The target is a DUF2188 domain-containing protein from Cupriavidus.

Target sequence: MPNIHVVPADNGWTVEHAGGGDGTTFPSQEEAVRAGTEQAKREKVELLVHGRDGQIQEPNSFGNDPRDIKG

Starting antibody Fv, numbered sequentially along each chain: VH: EVKLVESEGGLVQPGSSMKFSCTASGFTFRGFIMAWVRQVPGKGLEWVANIYLNSRYQDYLDSLKSRFIISRDNAKNILYLQMSSLKSEDTATYYCARGIYSLWINYWGQGTTLTVSS VL: DIVMTQSQKFMSTSVGDRVSVTCKASQNIKKKLAWYQQKPGQSPKALIYSASTRRSGVPDRFTGSGSGTDFTLTINNVQSEDLAYFCQQYFNYPITFGGGTKLEIK

This is the structural model for those sequences.
Amino acid sequence: MPNIHVVPADNGWTVEHAGGGDGTTFPSQEEAVRAGTEQAKREKVELLVHGRDGQIQEPNSFGNDPRDIKG
Amino acid sequence: EVKLVESEGGLVQPGSSMKFSCTASGFTFRGFIMAWVRQVPGKGLEWVANIYLNSRYQDYLDSLKSRFIISRDNAKNILYLQMSSLKSEDTATYYCARGIYSLWINYWGQGTTLTVSS
Amino acid sequence: DIVMTQSQKFMSTSVGDRVSVTCKASQNIKKKLAWYQQKPGQSPKALIYSASTRRSGVPDRFTGSGSGTDFTLTINNVQSEDLAYFCQQYFNYPITFGGGTKLEIK
């Protein structure tokens, strides 16, 4: 599966596959990251979150190494 | 100030190999997808390849993937393009490029010219 | 592959004019479209991304419009340095460019 990108859009933030063309737009970056994280976990791919300046945050990988977070 | 500076171009014969480098400064190099785009004389711009932050993923123009290798050195802020089995149709100006999102290019280098001629 | 067509290869114009450069995609690319300017002997410079969003520092005389398959770059108050314009889609790999439109300034 292609990696998941969270990118800025005119009216929010879009969760999309690399080079896949399609995507879902959310009102905020937080909502897009939440949805993108769940999708990346299901598909076992990396999540790349782009800032408005185009710089990418450290990618999160959800392949065969999930983390259990309590709290 | 974002700067992308490609290594010197050259004139080579068909079948030769060549490697371009691109030295990046003025930004956090490891935070961006980097690409090579070439401009063929008398034709337009053609995307060659791009490489992700940690070099785990690369995408290539299908016709070039058997002969061209994109790579990066994040410690030195250098992007590379290794080209082998060069053909006359590879004659072009090659641009180092900084990619944004899924992938438009917000900064271009000055360009470096490869001529492949017998 | 998505073919980007700029049907006007050359356009004659004068300093101060308003011109429209068109770009057509072979399939729906939503707003995943960028515009570049290239002066002779120089590398391309990004003007617009997302079809209509001007890059920081680009004068407001450059306006992008359109979505889907039909896109327009409108250039108001043409300057003597306005020379060639290329569109680019980034909807699918391979990313592809239009053939370019050169302005011939009188």
């Amino acid at each position: 599966m292609p990696n998941i990108h969270v990118v800025p859009a005119d009216n929010g933030w879009t969760v999309e596959h690399a080079g896949g063309g399609d995507g879902t737009t959310f009102p905020s970056q937080e909502e897009a990251v939440r949805a993108g994280t769940e999708q990346a976990k299901r598909e076992k791919v990396e999540l790349l979150v782009h800032g408005r300046d185009g710089q990418i945050q450290e990618p999160n990988s959800f392949g065969n190494d999930p983390r259990d977070i309590k709290g | 100030e974002v700067k992308l500076v490609e290594s010197e171009g050259g004139l080579v014969q068909p079948g030769s190999s060549m490697k371009f480098s691109c030295t990046a400064s003025g930004f956090t190099f490891r935070g961006f997808i980097m690409a090579w785009v070439r401009q063929v004389p008398g034709k337009g711009l053609e995307w060659v390849a791009n490489i992700y932050l940690n070099s785990r993923y690369q995408d290539y123009l299908d016709s070039l993937k058997s002969r061209f290798i994109i790579s990066r050195d994040n410690a030195k802020n250098i992007l590379y393009l290794q080209m082998s089995s060069l053909k006359s149709e590879d004659t072009a100006t090659y641009y180092c490029a900084r990619g944004i999102y899924s992938l438009w290019i917000n900064y271009w280098g000055q360009g470096t010219t490869l001529t492949v001629s017998s | 592959d998505i073919v980007m067509t700029q049907s006007q290869k050359f356009m004659s114009t004068s300093v101060g004019d308003r011109v429209s450069v068109t770009c057509k995609a072979s399939q729906n690319i939503k707003k995943k479209l960028a515009w570049y300017q290239q002066k002779p002997g120089q590398s391309p410079k990004a003007l617009i991304y997302s079809a209509s969003t001007r890059r920081s520092g680009v004068p407001d005389r450059f306006t992008g419009s359109g979505s889907g398959t039909d896109f327009t770059l409108t250039i108001n108050n043409v300057q003597s340095e306005d020379l060639a314009y290329f569109c680019q889609q980034y909807f699918n790999y391979p990313i592809t460019f239009g053939g370019g439109t050169k302005l011939e300034i009188k």

Every structure and binding effect described here comes from computation rather than measurement.

## Design 1

We begin with serine in place of heavy-chain Arg56, which forms a salt bridge with target Glu46, and arginine in place of light-chain Asn92, which grazes target Gly19 to Gly21. The pair is predicted to be beneficial, so it becomes the reference, the running best on which we build. The bridge disappears, but light-chain Tyr93 gains a backbone hydrogen bond with target Gly19, so the loop may sit better.

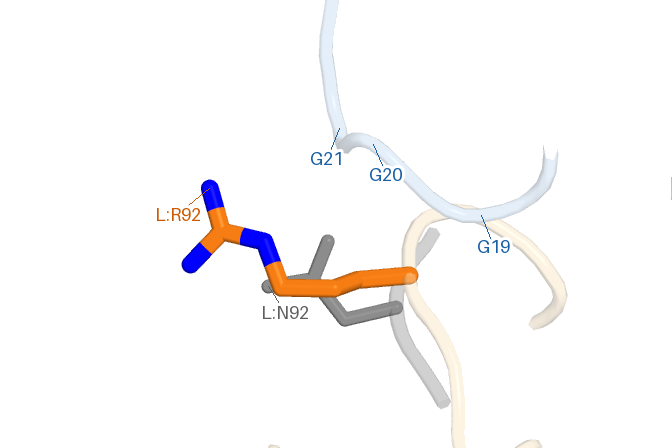
Arginine in place of light-chain Asn92 beside target Gly19 to Gly21, with the old side chain gray, the new orange and the target blue. Here and below, any dashes link polar atoms that lie close in one sampled model; the discussion ignores those that don't recur across predictions.

## Design 2

Next comes arginine in place of heavy-chain Gly31, whose backbone bonds to target Ile56. The light chain takes arginine in place of Lys32, bridged to target Glu16, and serine in place of the lightly touching Arg92. This design is predicted to bind more weakly. Heavy-chain Arg31 adds a salt bridge to target Glu58 and the Glu16 bridge survives, so the contacts leave the decline unexplained.

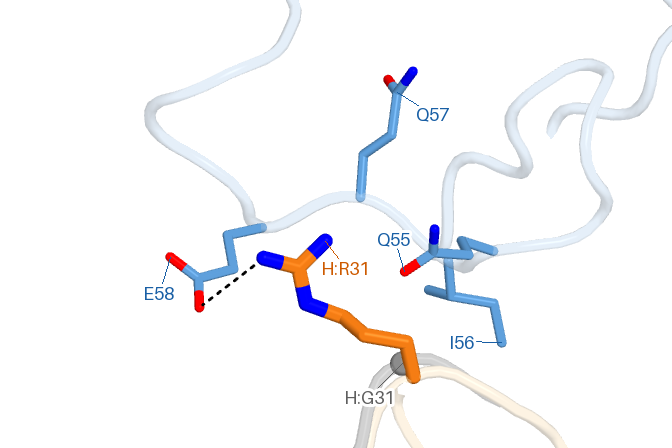
Arginine in place of heavy-chain Gly31, near target Gln55 to Glu58.

## Design 3

Now we have arginine in place of heavy-chain Phe32, which rests on target Gly54 and Gln55, and isoleucine in place of heavy-chain Leu53, against target Ile56. Leucine goes in place of light-chain Tyr93, which covers target Ala18 and Gly19. The set is predicted to be severely damaging. No reliable binding arrangement emerges, perhaps because two packed aromatic rings go at once.

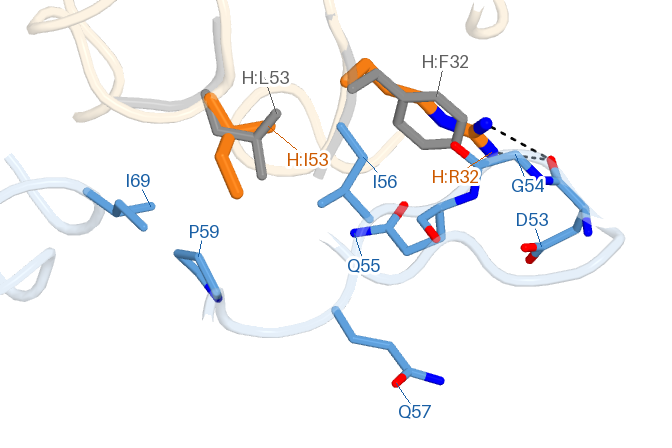
Arginine in place of heavy-chain Phe32 and isoleucine in place of heavy-chain Leu53, near target Asp53 to Gln57.

## Design 4

Consider leucine in place of heavy-chain Ile33 and threonine in place of heavy-chain Ile100, which contact target Ile56 and Gly54 respectively, plus lysine in place of the peripheral light-chain Arg92. Modest as they look, these mutations are predicted to be very harmful. The antibody's placement becomes uncertain, suggesting that side-chain shape and hydrophobicity may matter here.

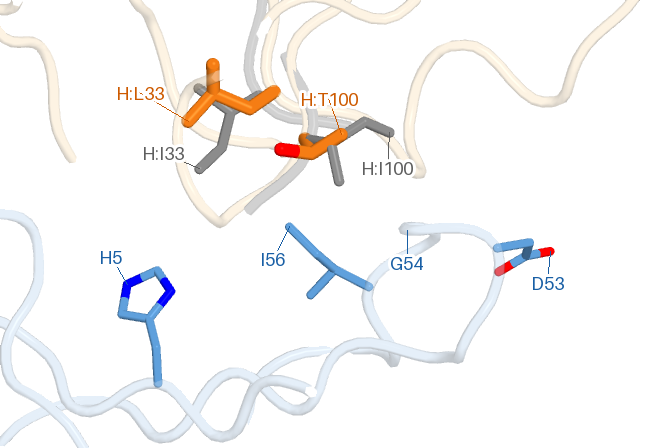
Leucine in place of heavy-chain Ile33 and threonine in place of heavy-chain Ile100, overlaid on the earlier pose near target Gly54 and Ile56.

## Design 5

Arginine in place of heavy-chain Gly31 returns, with proline in place of heavy-chain Tyr101, which lies against target Val7 and His50. Together they are predicted to be deleterious. Proline only brushes His50, and light-chain Lys32 loses its bridge to target Glu16. New contacts elsewhere apparently fail to compensate.

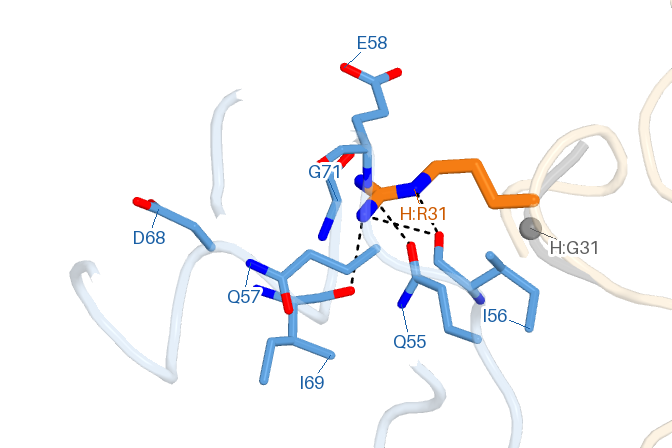
Arginine in place of heavy-chain Gly31, with target Gln55 to Glu58 and Ile69.

## Design 6

Proline in place of heavy-chain Tyr101 now accompanies glutamate in place of heavy-chain Tyr52, which bonds to target His5 and packs against it and Leu48. We also have phenylalanine in place of light-chain Arg55, which has no lasting contact. The result is predicted to bind more weakly. Glu52 keeps the hydrogen bond but loses the packing. Pro101 reaches target Val7 and His50, though its smaller ring may cover them less well.

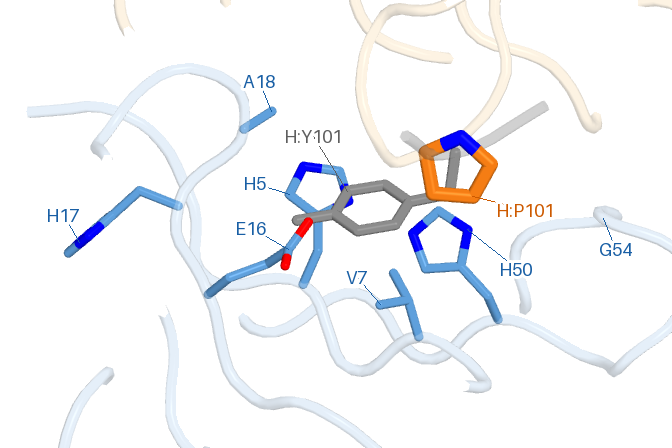
Proline in place of heavy-chain Tyr101, near target Val7 and His50.

## Design 7

Take alanine in place of heavy-chain Ile33, against target Ile56, and glycine in place of light-chain Phe91, which packs and backbone-bonds with target Gly21. This is predicted to be strongly deleterious. The backbone bond remains, but both sites lose packing, and heavy-chain Tyr52 loses its bond to target His5. Lost hydrophobic surface is the likely cost.

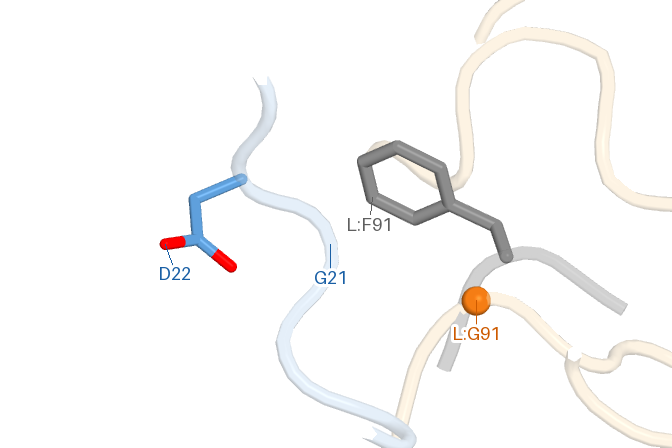
Glycine in place of light-chain Phe91, beside target Gly21 and Asp22.

## Design 8

Here the heavy chain has serine in place of Thr28, which skims target Gln55, and asparagine in place of Phe32, on target Gly54 and Gln55. The light chain has histidine in place of Tyr93, on target Ala18 and Gly19. The combination is predicted to bind far more weakly. The complex cannot be modelled with confidence, echoing design 3, which replaces the same two rings.

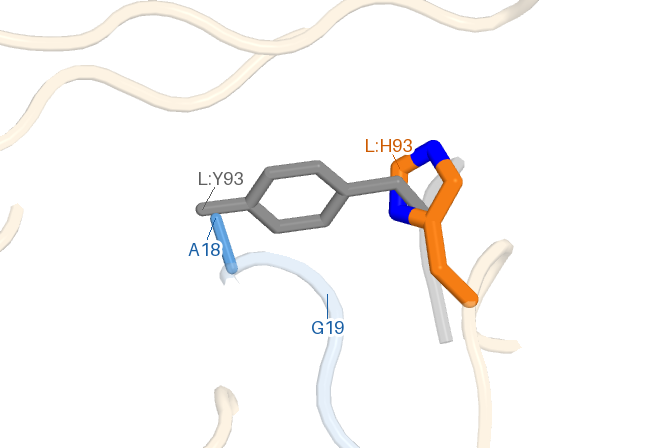
Histidine in place of light-chain Tyr93, beside target Ala18 and Gly19.

## Design 9

This heavy chain carries aspartate in place of Gly31, backbone partner of target Ile56; glycine in place of Ser56, just reaching target Glu46; and glycine in place of Tyr101, on target Val7 and His50. These mutations are predicted to be highly damaging. With no trustworthy structure, we can only suspect the missing ring and looser loops.

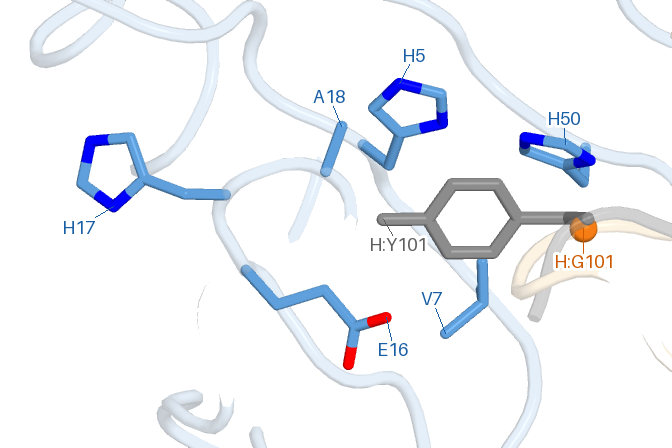
Glycine in place of heavy-chain Tyr101, overlaid on the earlier pose near target Val7 and His50.

## Design 10

Aspartate in place of heavy-chain Gly31 now joins lysine in place of heavy-chain Tyr101. The pair is predicted to be very harmful. Again the binding geometry is unresolved. Aspartate might repel target Glu58, and lysine may suit target Val7 poorly, but we cannot separate the two.

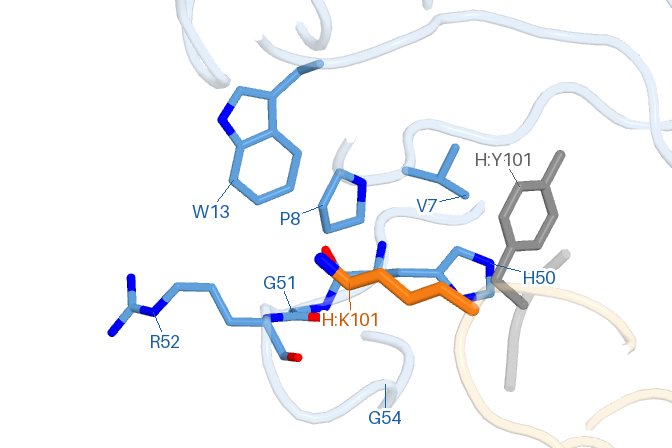
Lysine in place of heavy-chain Tyr101, overlaid on the earlier pose near target Val7, Pro8 and His50.

## Design 11

We turn to methionine in place of heavy-chain Tyr52, on target His5 and Leu48, and glutamate in place of heavy-chain Ser102, close to target Val7 and Glu16. Leucine in place of light-chain Tyr93, on target Ala18 and Gly19, recurs. The design is predicted to bind much more weakly. It has no dependable placement; plausibly methionine cannot sustain the His5 bond, and glutamate repels Glu16.

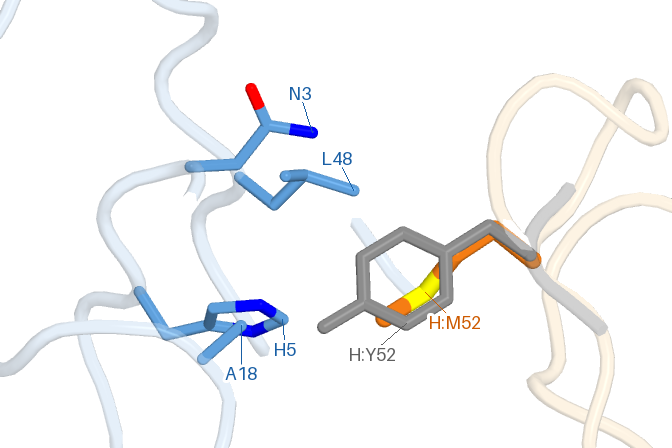
Methionine in place of heavy-chain Tyr52, near target Asn3, His5 and Leu48.

## Design 12

The heavy chain now has glutamate in place of Tyr52, on target His5 and Leu48; proline in place of Leu53, on target Ile56; and arginine in place of Leu103, which lacks a stable contact. This trio is predicted to be highly advantageous and becomes the reference. Glu52 bonds to target Asn3 and His5, Pro53 packs against target Leu48 and Ile56, and Arg103 takes over the Glu16 bridge from light-chain Lys32. Since Glu52 also appears in the unfavorable design 6, context seems important, with proline perhaps shaping the loop.

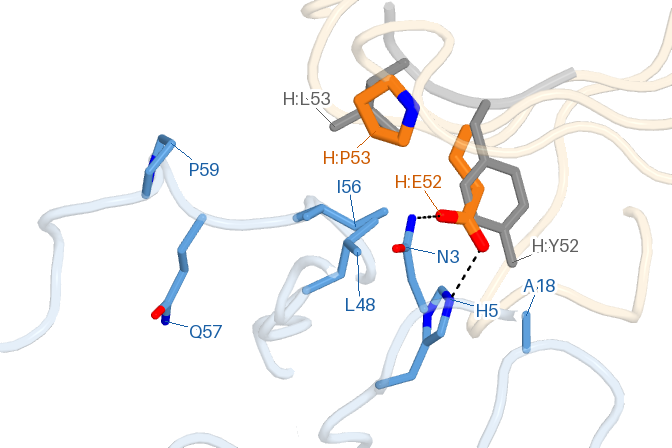
Glutamate in place of heavy-chain Tyr52 and proline in place of heavy-chain Leu53, near target Asn3, His5, Leu48 and Ile56.

## Design 13

We revisit proline in place of heavy-chain Tyr101, which now touches target Val7, Pro8 and Gly54 and bonds to the backbone of target Arg52. With it comes arginine in place of the currently disengaged light-chain Lys32. The mutations are predicted to be harmful. Proline retains some packing but loses Val7 and the hydrogen bond, a plausible cost, while Arg32 merely grazes target Thr14.

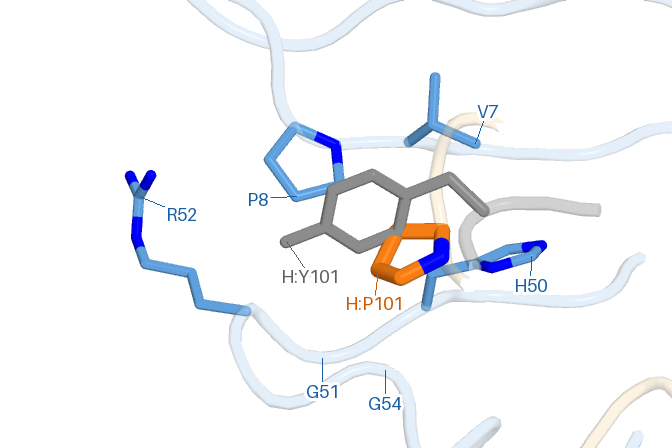
Proline in place of heavy-chain Tyr101, near target Val7, Pro8, His50 and Arg52.

## Design 14

Next is leucine in place of heavy-chain Phe32, on target Gly54 and Gln55, with glycine in place of heavy-chain Ser56, now bonded to target Asn3 and Glu46. This pair is predicted to be severely deleterious. Leucine packs only against Gln55, and glycine, having no hydroxyl, loses serine's bonds. Either loss could contribute.

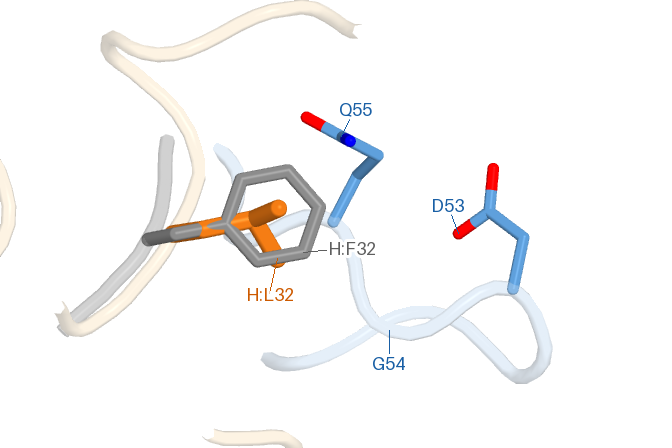
Leucine in place of heavy-chain Phe32, beside target Asp53 to Gln55.

## Design 15

Here the heavy chain takes tyrosine in place of Arg30, which brushes target Glu58; arginine in place of Gly31, backbone-bonded to target Ile56; and glutamine in place of Arg103, bridged to target Glu16. The design is predicted to bind more tightly, and we keep all three mutations. Tyr30 hydrogen-bonds to Glu58, while Arg31 bridges to it, packs against target Gln55 and preserves the backbone bond. Gln103 disengages, but heavy-chain Ser102 bonds to Glu16. Arg31 also features in two unfavorable designs, so its value may depend on its company.

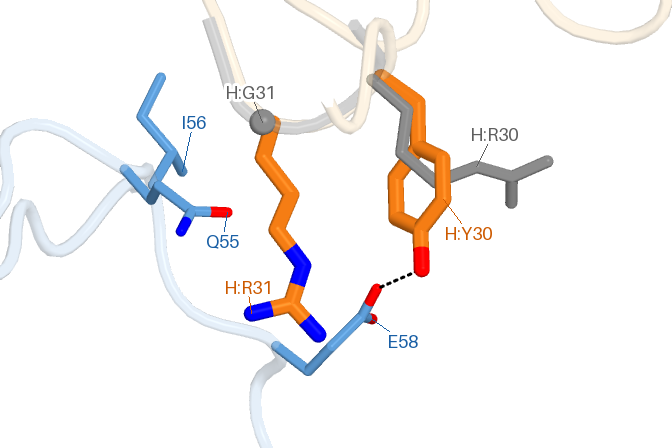
Tyrosine in place of heavy-chain Arg30 and arginine in place of heavy-chain Gly31, near target Gln55, Ile56 and Glu58.

## What this target wants

Design 15 is the best overall, predicted to bind far more tightly than the start, with a confidently modelled interface. It carries heavy-chain Tyr30, Arg31, Glu52, Pro53, Ser56 and Gln103, and light-chain Arg92.

Its sequence: VH: EVKLVESEGGLVQPGSSMKFSCTASGFTFYRFIMAWVRQVPGKGLEWVANIEPNSSYQDYLDSLKSRFIISRDNAKNILYLQMSSLKSEDTATYYCARGIYSQWINYWGQGTTLTVSS VL: DIVMTQSQKFMSTSVGDRVSVTCKASQNIKKKLAWYQQKPGQSPKALIYSASTRRSGVPDRFTGSGSGTDFTLTINNVQSEDLAYFCQQYFRYPITFGGGTKLEIK

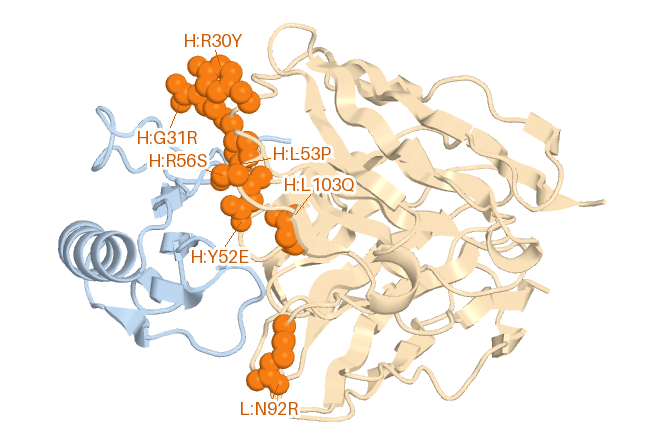
The final complex, with the target pale blue, the antibody pale orange and side chains that differ from the start as orange spheres.

Because mutations always come in groups, individual preferences remain inferences. The predictions favor hydrophobic packing along target Gly54 to Ile56, from heavy-chain Phe32, Ile33, Pro53 and Ile100. They favor tyrosine at heavy-chain 101, over target Val7, Pro8 and His50, and aromatic rings at light-chain 91 and 93, against target Ala18 to Gly21.

Around this packing, they favor polar partners: heavy-chain Glu52 and Ser56 for target Asn3, His5 and Glu46; heavy-chain Tyr30 and Arg31 for target Glu58; and heavy-chain Ser102 and light-chain Lys32 for target Glu16. They argue against replacing those packed rings, shrinking heavy-chain Ile33, glycine at heavy-chain 56, and acidic residues at heavy-chain 31 or 102, close to the target's glutamates.